# A nanobody against a charged sheet of a DUF3168 protein

The site on this DUF3168 domain-containing protein from Hyphomicrobiales poses a mixed chemical problem. Its strands expose arginines and glutamates beside leucines and aromatic rings, so a binder has to cover nonpolar surface while leaving the neighbouring charges paired or solvated.

Target sequence: MRACSKSRPAKPYLVERHARKGGPIMTSAAAELQRAIHATLTGAEDVVRLLGGPHVHDMAPERARYPYVTIGRTSVYDWSTSDDAGTEHLVTLHAWSQARGKAECQAVLEAAGKALEGFSPDLEGHRVVGFFREFAEVNYDPEMQLQHGLMRFRALVEEQAETV

Starting nanobody (VHH): QVKLQESGGGLVQPGGSLRLSCASSVPGLPMEDAGWYRQAPGKQRELVAGIIERRTIVYADSVKGRFTISRDDAKNTVFLQMNSLTTEDTAVYYCNAVFNIDGQYLQYWGQGTQVTVSS

Modelled complex:
Amino acid sequence: MRACSKSRPAKPYLVERHARKGGPIMTSAAAELQRAIHATLTGAEDVVRLLGGPHVHDMAPERARYPYVTIGRTSVYDWSTSDDAGTEHLVTLHAWSQARGKAECQAVLEAAGKALEGFSPDLEGHRVVGFFREFAEVNYDPEMQLQHGLMRFRALVEEQAETV
Amino acid sequence: QVKLQESGGGLVQPGGSLRLSCASSVPGLPMEDAGWYRQAPGKQRELVAGIIERRTIVYADSVKGRFTISRDDAKNTVFLQMNSLTTEDTAVYYCNAVFNIDGQYLQYWGQGTQVTVSS
Repeated sequence: MRACSKSRPAKPYLVERHARKGGPIMTSAAAELQRAIHATLTGAEDVVRLLGGPHVHDMAPERARYPYVTIGRTSVYDWSTSDDAGTEHLVTLHAWSQARGKAECQAVLEAAGKALEGFSPDLEGHRVVGFFREFAEVNYDPEMQLQHGLMRFRALVEEQAETV
Repeated sequence: QVKLQESGGGLVQPGGSLRLSCASSVPGLPMEDAGWYRQAPGKQRELVAGIIERRTIVYADSVKGRFTISRDDAKNTVFLQMNSLTTEDTAVYYCNAVFNIDGQYLQYWGQGTQVTVSS
């Protein structure tokens, strides 16, 4: 999923017709991307300070200390062509806050977004060629009685030519 | 294989309304995420509206208050109601949905439907 093709540019959102793969082609890139995001967020001084520790998880903790961040599931689209191999990943971050207003949760999302500006991780066998924030919002979740921050990124990943 | 089919595009005058539909070809397989993107000539595709993780609704600032995303779980269909259209809403509108298939979250795109707002 996807040389250089001068007439077929990489399109961050556009579906190419048929993929050359039969089964799930994925996604050591997805796992590596999630790990790189986790490392970036837990290594970001502003993020860790706002959370009161490196409280970035892949699942909500059983006894939550607020605020915290989870890295939600990654969803994958294979945009490979006959000439190019690549995937597109939607990655969602969730922030949870007990504060009465939105300010704490918004600050967490802002710090996470800053930590991920220019995100260009070293992914074994893959290269991140684009990384874009699609949205960020904070809404009150009445069922959980928490402020819920939601921030999504779209990552464009190329497979490196030939394994070395 | 999952296929997404958009419908409801067309030509409409400024101030008019259209309702887009996107139906999944696989009954009984819920959309974990569903959304509408648009791409105008010479522009990058942008998110217009989405339902994230089956519940969280987001809108682009340019469409808040005018557009409404919704879904019908029984028909596995997502809709976009577009009111108060302007010429700046002219674009190809694409459906994007995410499904959990054997523990993997996979995205699918529809082929797009043209919306043209012109007097």

All structures and statements about binding here come from computation, and none from experiment. Numbering runs sequentially along each chain rather than by an antibody scheme, and residues belong to the binder unless assigned to the target.

In the starting model, D33 in CDR1 forms salt bridges with target R73 and R152. CDR2 lies over target F135 and L150, while Y105 and Q107 in CDR3 make backbone hydrogen bonds with target V76. Each mutant is made from, and compared with, the best design so far, called the working design.

## CDR2 and the CDR3 strand pairing

T56I + Q104E leaves predicted binding essentially unchanged. In CDR2, isoleucine rests against target L150 just as threonine does. In CDR3, Q104 only grazes target M26, and glutamate finds no lasting partner, so there seems little to lose. The starting sequence remains the working design.

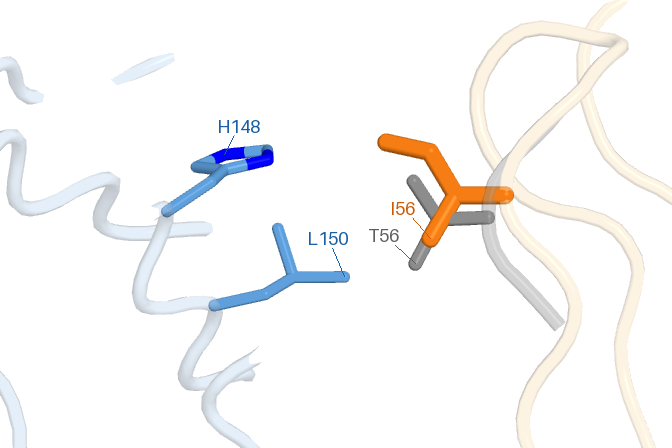
T56I is shown near target H148 and L150, with the old side chain gray, the new one orange and target residues blue. These views use one predicted model apiece and draw its polar contacts as dashes; a bond that most other predictions lack is treated as absent in the text.

With V98A + Q107M, both in CDR3, computed binding goes up. Methionine gives up the glutamine's side-chain hydrogen bonds, including that to target R154, but keeps the backbone pairing and extends its packing to target E88 and H89. A98 draws back from target S75. A long nonpolar side chain may suit this surface, although neither substitution is tested alone. Both enter the working design.

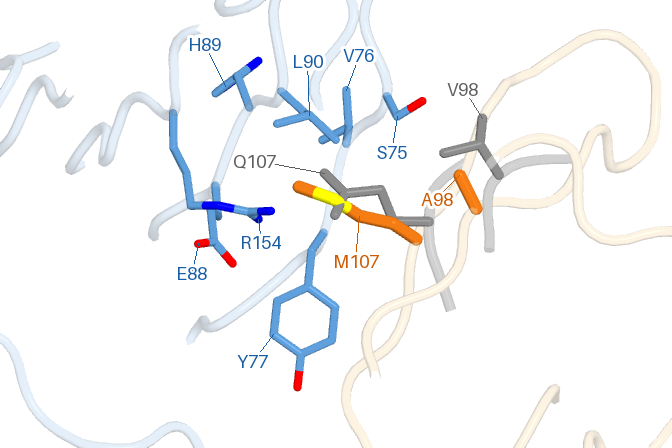
Q107M and V98A are shown with target S75, V76, Y77, E88, H89, L90 and R154.

N96K + L106V, also in CDR3, is predicted to destabilize the complex severely. N96 normally hydrogen-bonds to target R154, whereas L106 only brushes target V76. The mutant cannot be placed reliably, so its contacts are unknown, but repulsion between the lysine and that arginine is a plausible cause. The pair is dropped.

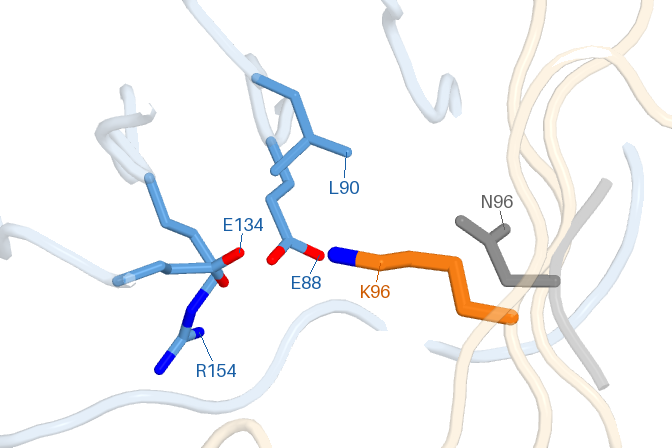
N96K is shown among target E88, L90, E134 and R154.

The modelled interaction gets weaker with Y105F + M107V, which is not retained. Phenylalanine lacks the hydroxyl that bonds to target R73, and the short valine no longer reaches target E88, H89 or L90. The backbone pairing survives, but the binder shifts, breaking the E32 salt bridge to target R73 and the framework W109 hydrogen bond to target E88. Shorter reach at 107 may explain part of the loss.

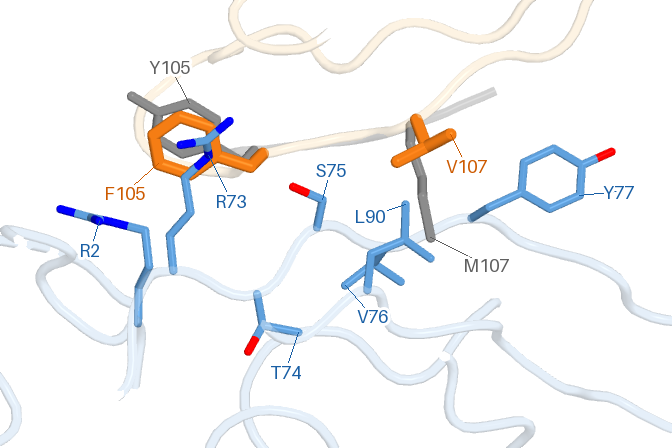
M107V and Y105F are shown along target R73 to Y77, with target L90.

## Around target R73

For E53K + A98V, computed binding goes down sharply. E53 in CDR2 lies against target R73, whereas lysine merely skims target H94, and E32 also loses its bonds to that arginine. V98 restores the original packing against target S75. A positive charge beside the arginine is a likely problem, though the valine may contribute. The working design stays as it is.

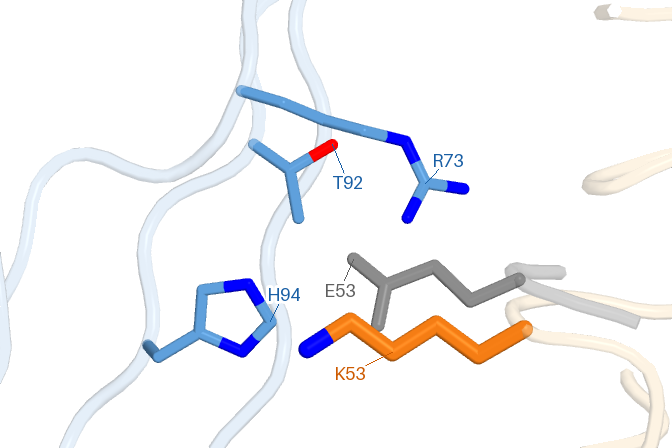
E53K is shown beside target R73, T92 and H94.

Predicted binding is about the same for E53T + A98S, and neither is adopted. Threonine keeps only a glancing contact with target R73, and serine, like alanine, hardly meets target S75. The negative charge at 53 therefore appears dispensable here, suggesting that removing it is easier to accommodate than reversing it.

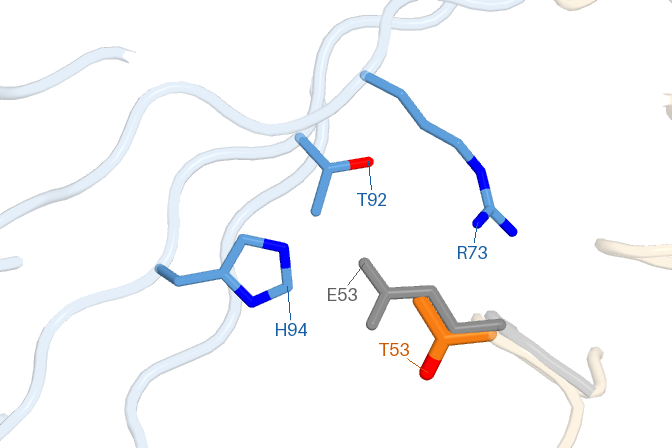
E53T is shown beside target R73, T92 and H94.

Y105R + L106Y is expected to leave affinity much as it is. R105 keeps the tyrosine's packing and backbone pairing but brings a like charge near target R73. In the shifted pose, E32 and D33 lose their salt bridges to that arginine, while N100 gains a hydrogen bond to it, perhaps in partial compensation. Residue 106 still only skirts target V76. The mutant is set aside.

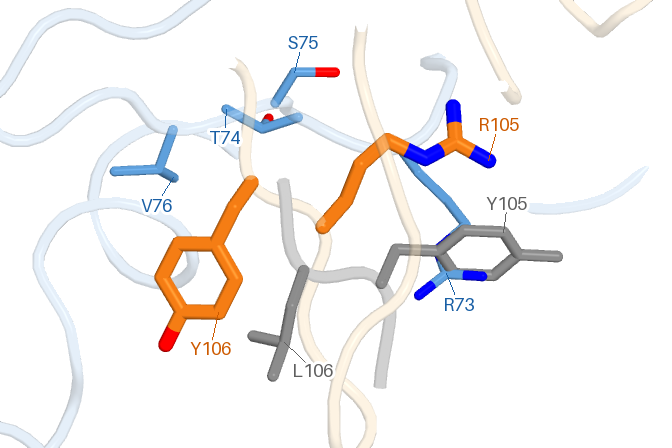
Y105R and L106Y are shown along target R73, T74, S75 and V76.

## CDR1 and CDR2 across the sheet

T56F + Q104M is predicted to stabilize the complex and becomes the working design. T56 scarcely reaches target L150, whereas phenylalanine lies against target H94, H148 and L150. Residue 104 stays peripheral, close to target T27. The ring's wider coverage is the likelier source of the gain, although the substitutions are not separated.

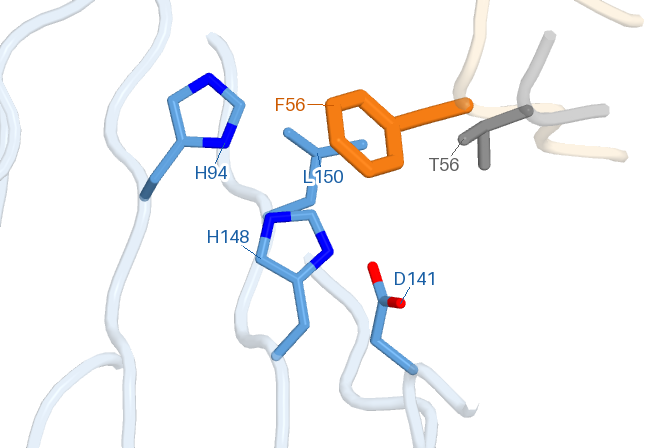
T56F is shown with target H94, D141, H148 and L150.

Predicted binding is reduced by E53Q + R55I, so both are discarded. Glutamine preserves the glutamate's packing against target R73 and its hydrogen bond to target H94. Isoleucine, however, has nothing to replace the salt bridges from R55 in CDR2 to target D141 and E143. The binder moves, and F56 slides from target H94 toward target E137 and N139. The lost charge pairing probably matters most.

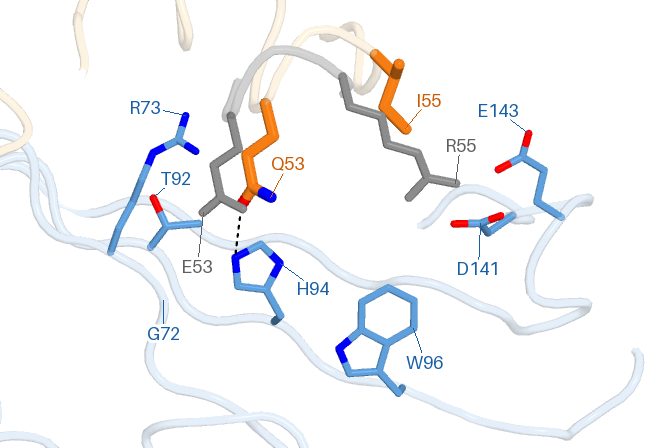
E53Q and R55I are shown with target R73, H94, W96, D141 and E143.

D33W + I52T is expected to reduce affinity greatly and is not kept. It removes both the carboxylate that pairs with target R73 and R152 and the CDR2 isoleucine that rests on target F135 and R152. No dependable pose emerges. Lost salt bridges, crowding by tryptophan and poorer nonpolar packing could all contribute.

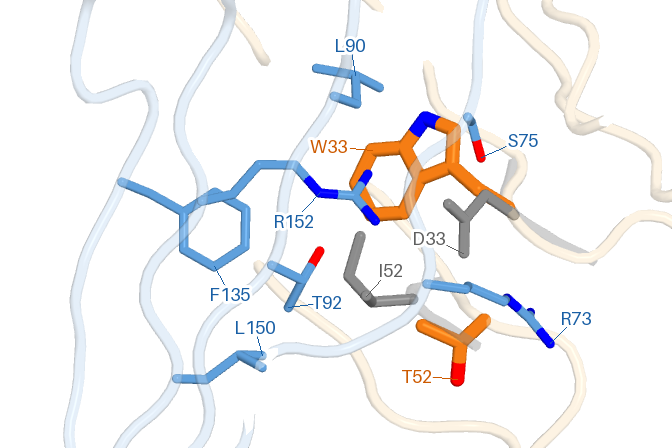
D33W and I52T are laid onto the earlier design's pose, near target R73, F135, L150 and R152.

The modelled interaction also gets much weaker with D33E + R55V, which is rejected. The longer acid still pairs with target R152 but loses target R73, and valine abandons target D141 and E143. F56 again leaves target H94 as the pose changes. The drop exceeds that of the R55I mutant, hinting that length matters at 33 as well as charge.

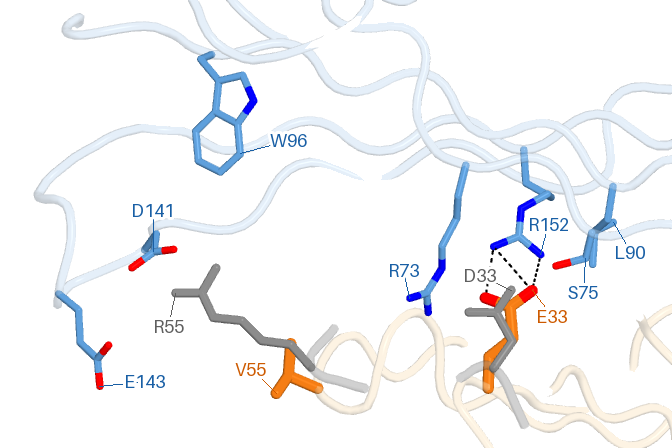
D33E and R55V are shown with target R73, D141, E143 and R152.

With R55N + F56V, computed binding goes down. Asparagine makes no stable contact in place of the arginine's salt bridges, and valine keeps target L150 but loses target H94 and H148. The shifted binder brings N96 and W109 into contact with target R154, apparently without making up the difference. The working design retains R55 and F56.

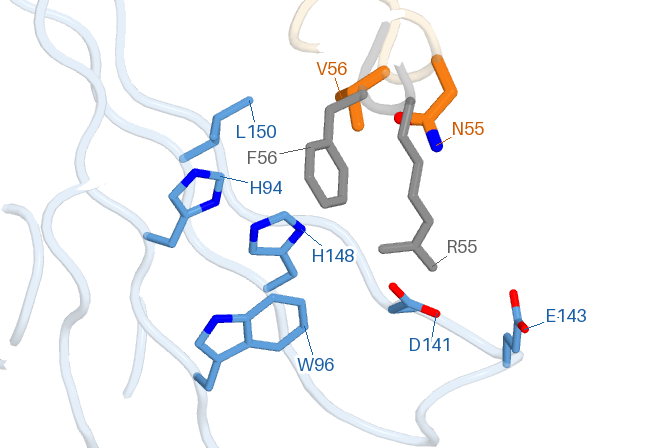
F56V and R55N are shown with target H94, D141, E143, H148 and L150.

## The rim and the nonpolar contacts

E32L + L106F makes no appreciable difference to predicted binding and is not carried forward. In CDR1, leucine loses the glutamate's salt bridge and hydrogen bond to target R73. F106 lies against target M26, as L106 does in the current working design. The pose adjusts, with framework Y37 and W109 settling against target R154. Either the E32 bonds contribute little or the new packing offsets their loss.

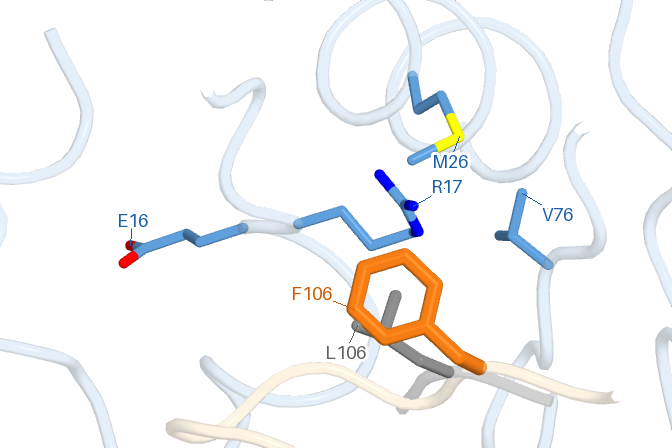
L106F is shown near target E16, R17, M26 and V76.

Computed binding likewise holds steady with M104F + M107L. F104 packs against target G22 and T27, where methionine makes only light contact with the latter. L107 keeps the backbone pairing and target L90 but loses target E88 and H89, while D33 gains a hydrogen bond to target S75 as the binder shifts. Gains and losses may cancel, and both methionines stay.

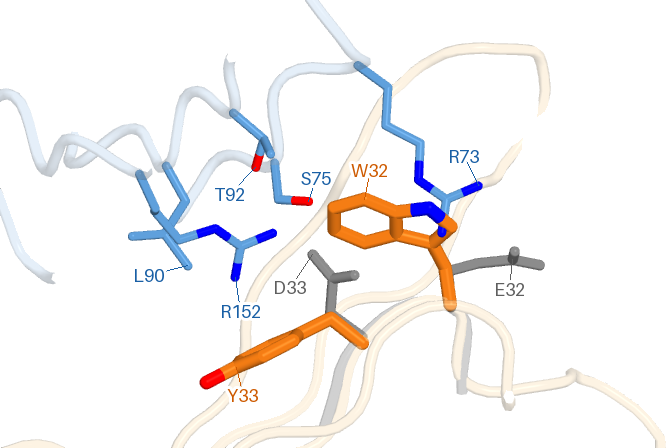
L106F's neighbour in this series, D33Y + E32W, is laid onto the earlier design's pose.

Wait, the order of these two mutants needs correcting: E32W + D33Y precedes M104F + M107L, and both are made from the same working design. E32W + D33Y is predicted to destabilize the complex greatly and is dropped. Aromatic rings replace the acids that pair with target R73 and, for D33, target R152, and no reliable pose results. Since the E32L mutant is tolerated, losing D33 is the stronger suspect, though tryptophan's bulk may also interfere.

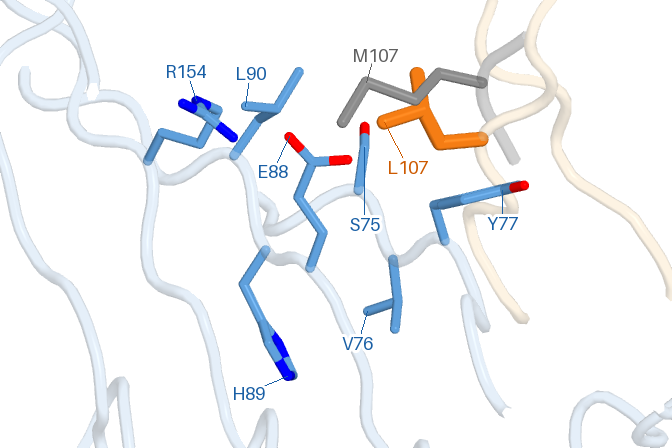
M107L is shown with target S75, V76, Y77, E88, H89, L90 and R154.

Predicted binding is improved by V58L + Y105L, and both join the working design. In CDR2, L58 keeps target F135 and also reaches target L150. L105 preserves the backbone pairing and adds target T74 to its packing. The pose shifts, bringing F56 onto target W96 and framework K64 into a salt bridge with target E137. These gains apparently outweigh the approach of D61 to that same acid, the loss of E32's bonds to target R73 and the departure of I52 from target F135. Neither leucine can be credited alone.

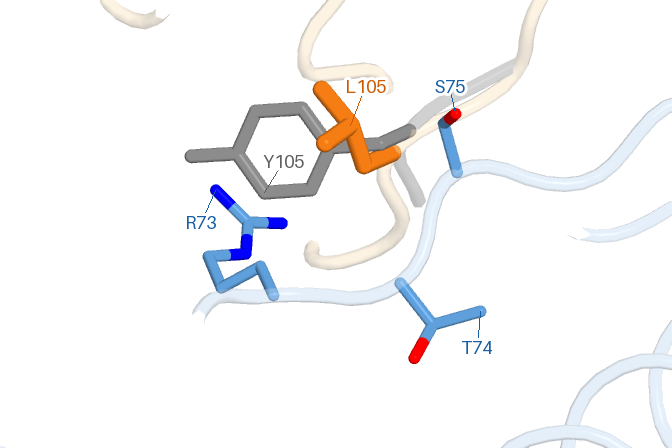
Y105L is shown against target R73, T74 and S75.

## The interface as a whole

The best design carries T56F + V58L + V98A + Q104M + Y105L + Q107M, and its modelled interaction is far stronger than that of the starting nanobody.

Final sequence: QVKLQESGGGLVQPGGSLRLSCASSVPGLPMEDAGWYRQAPGKQRELVAGIIERRFILYADSVKGRFTISRDDAKNTVFLQMNSLTTEDTAVYYCNAAFNIDGMLLMYWGQGTQVTVSS

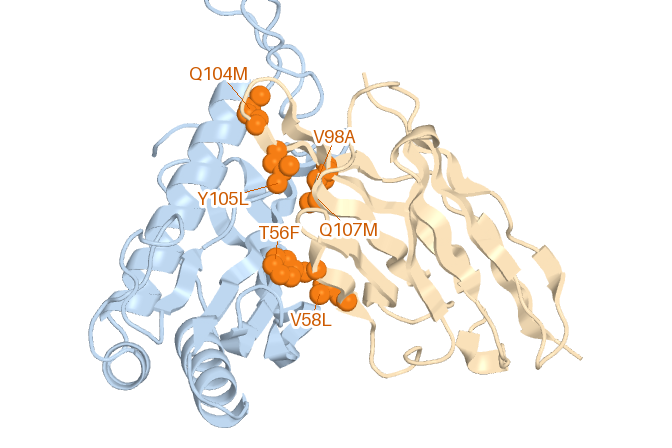
The final complex is shown with the target pale blue, the binder pale orange and side chains that differ from the start as orange spheres.

The predictions favor nonpolar packing held between specific charge pairs. In CDR3, residues 105 and 107 pair with the backbone of target V76, with leucine suiting 105 and methionine at 107 reaching target E88, H89 and L90. In CDR2, they favor an aromatic ring at 56 and leucine at 58, together covering target H94, W96, F135, H148 and L150. The polar residues to preserve are aspartate at 33, facing target R152, and arginine at 55, facing target D141 and E143, with framework Y37 and W109 adding hydrogen bonds.

Positions 32, 104 and 106 appear more permissive. The changes to avoid are lysine at 53 or 96 near the target's arginines, larger residues at 33, a neutral residue at 55, and shortening 56 or 107 to valine. Because every mutant changes two positions, each of these preferences remains an inference from paired predictions.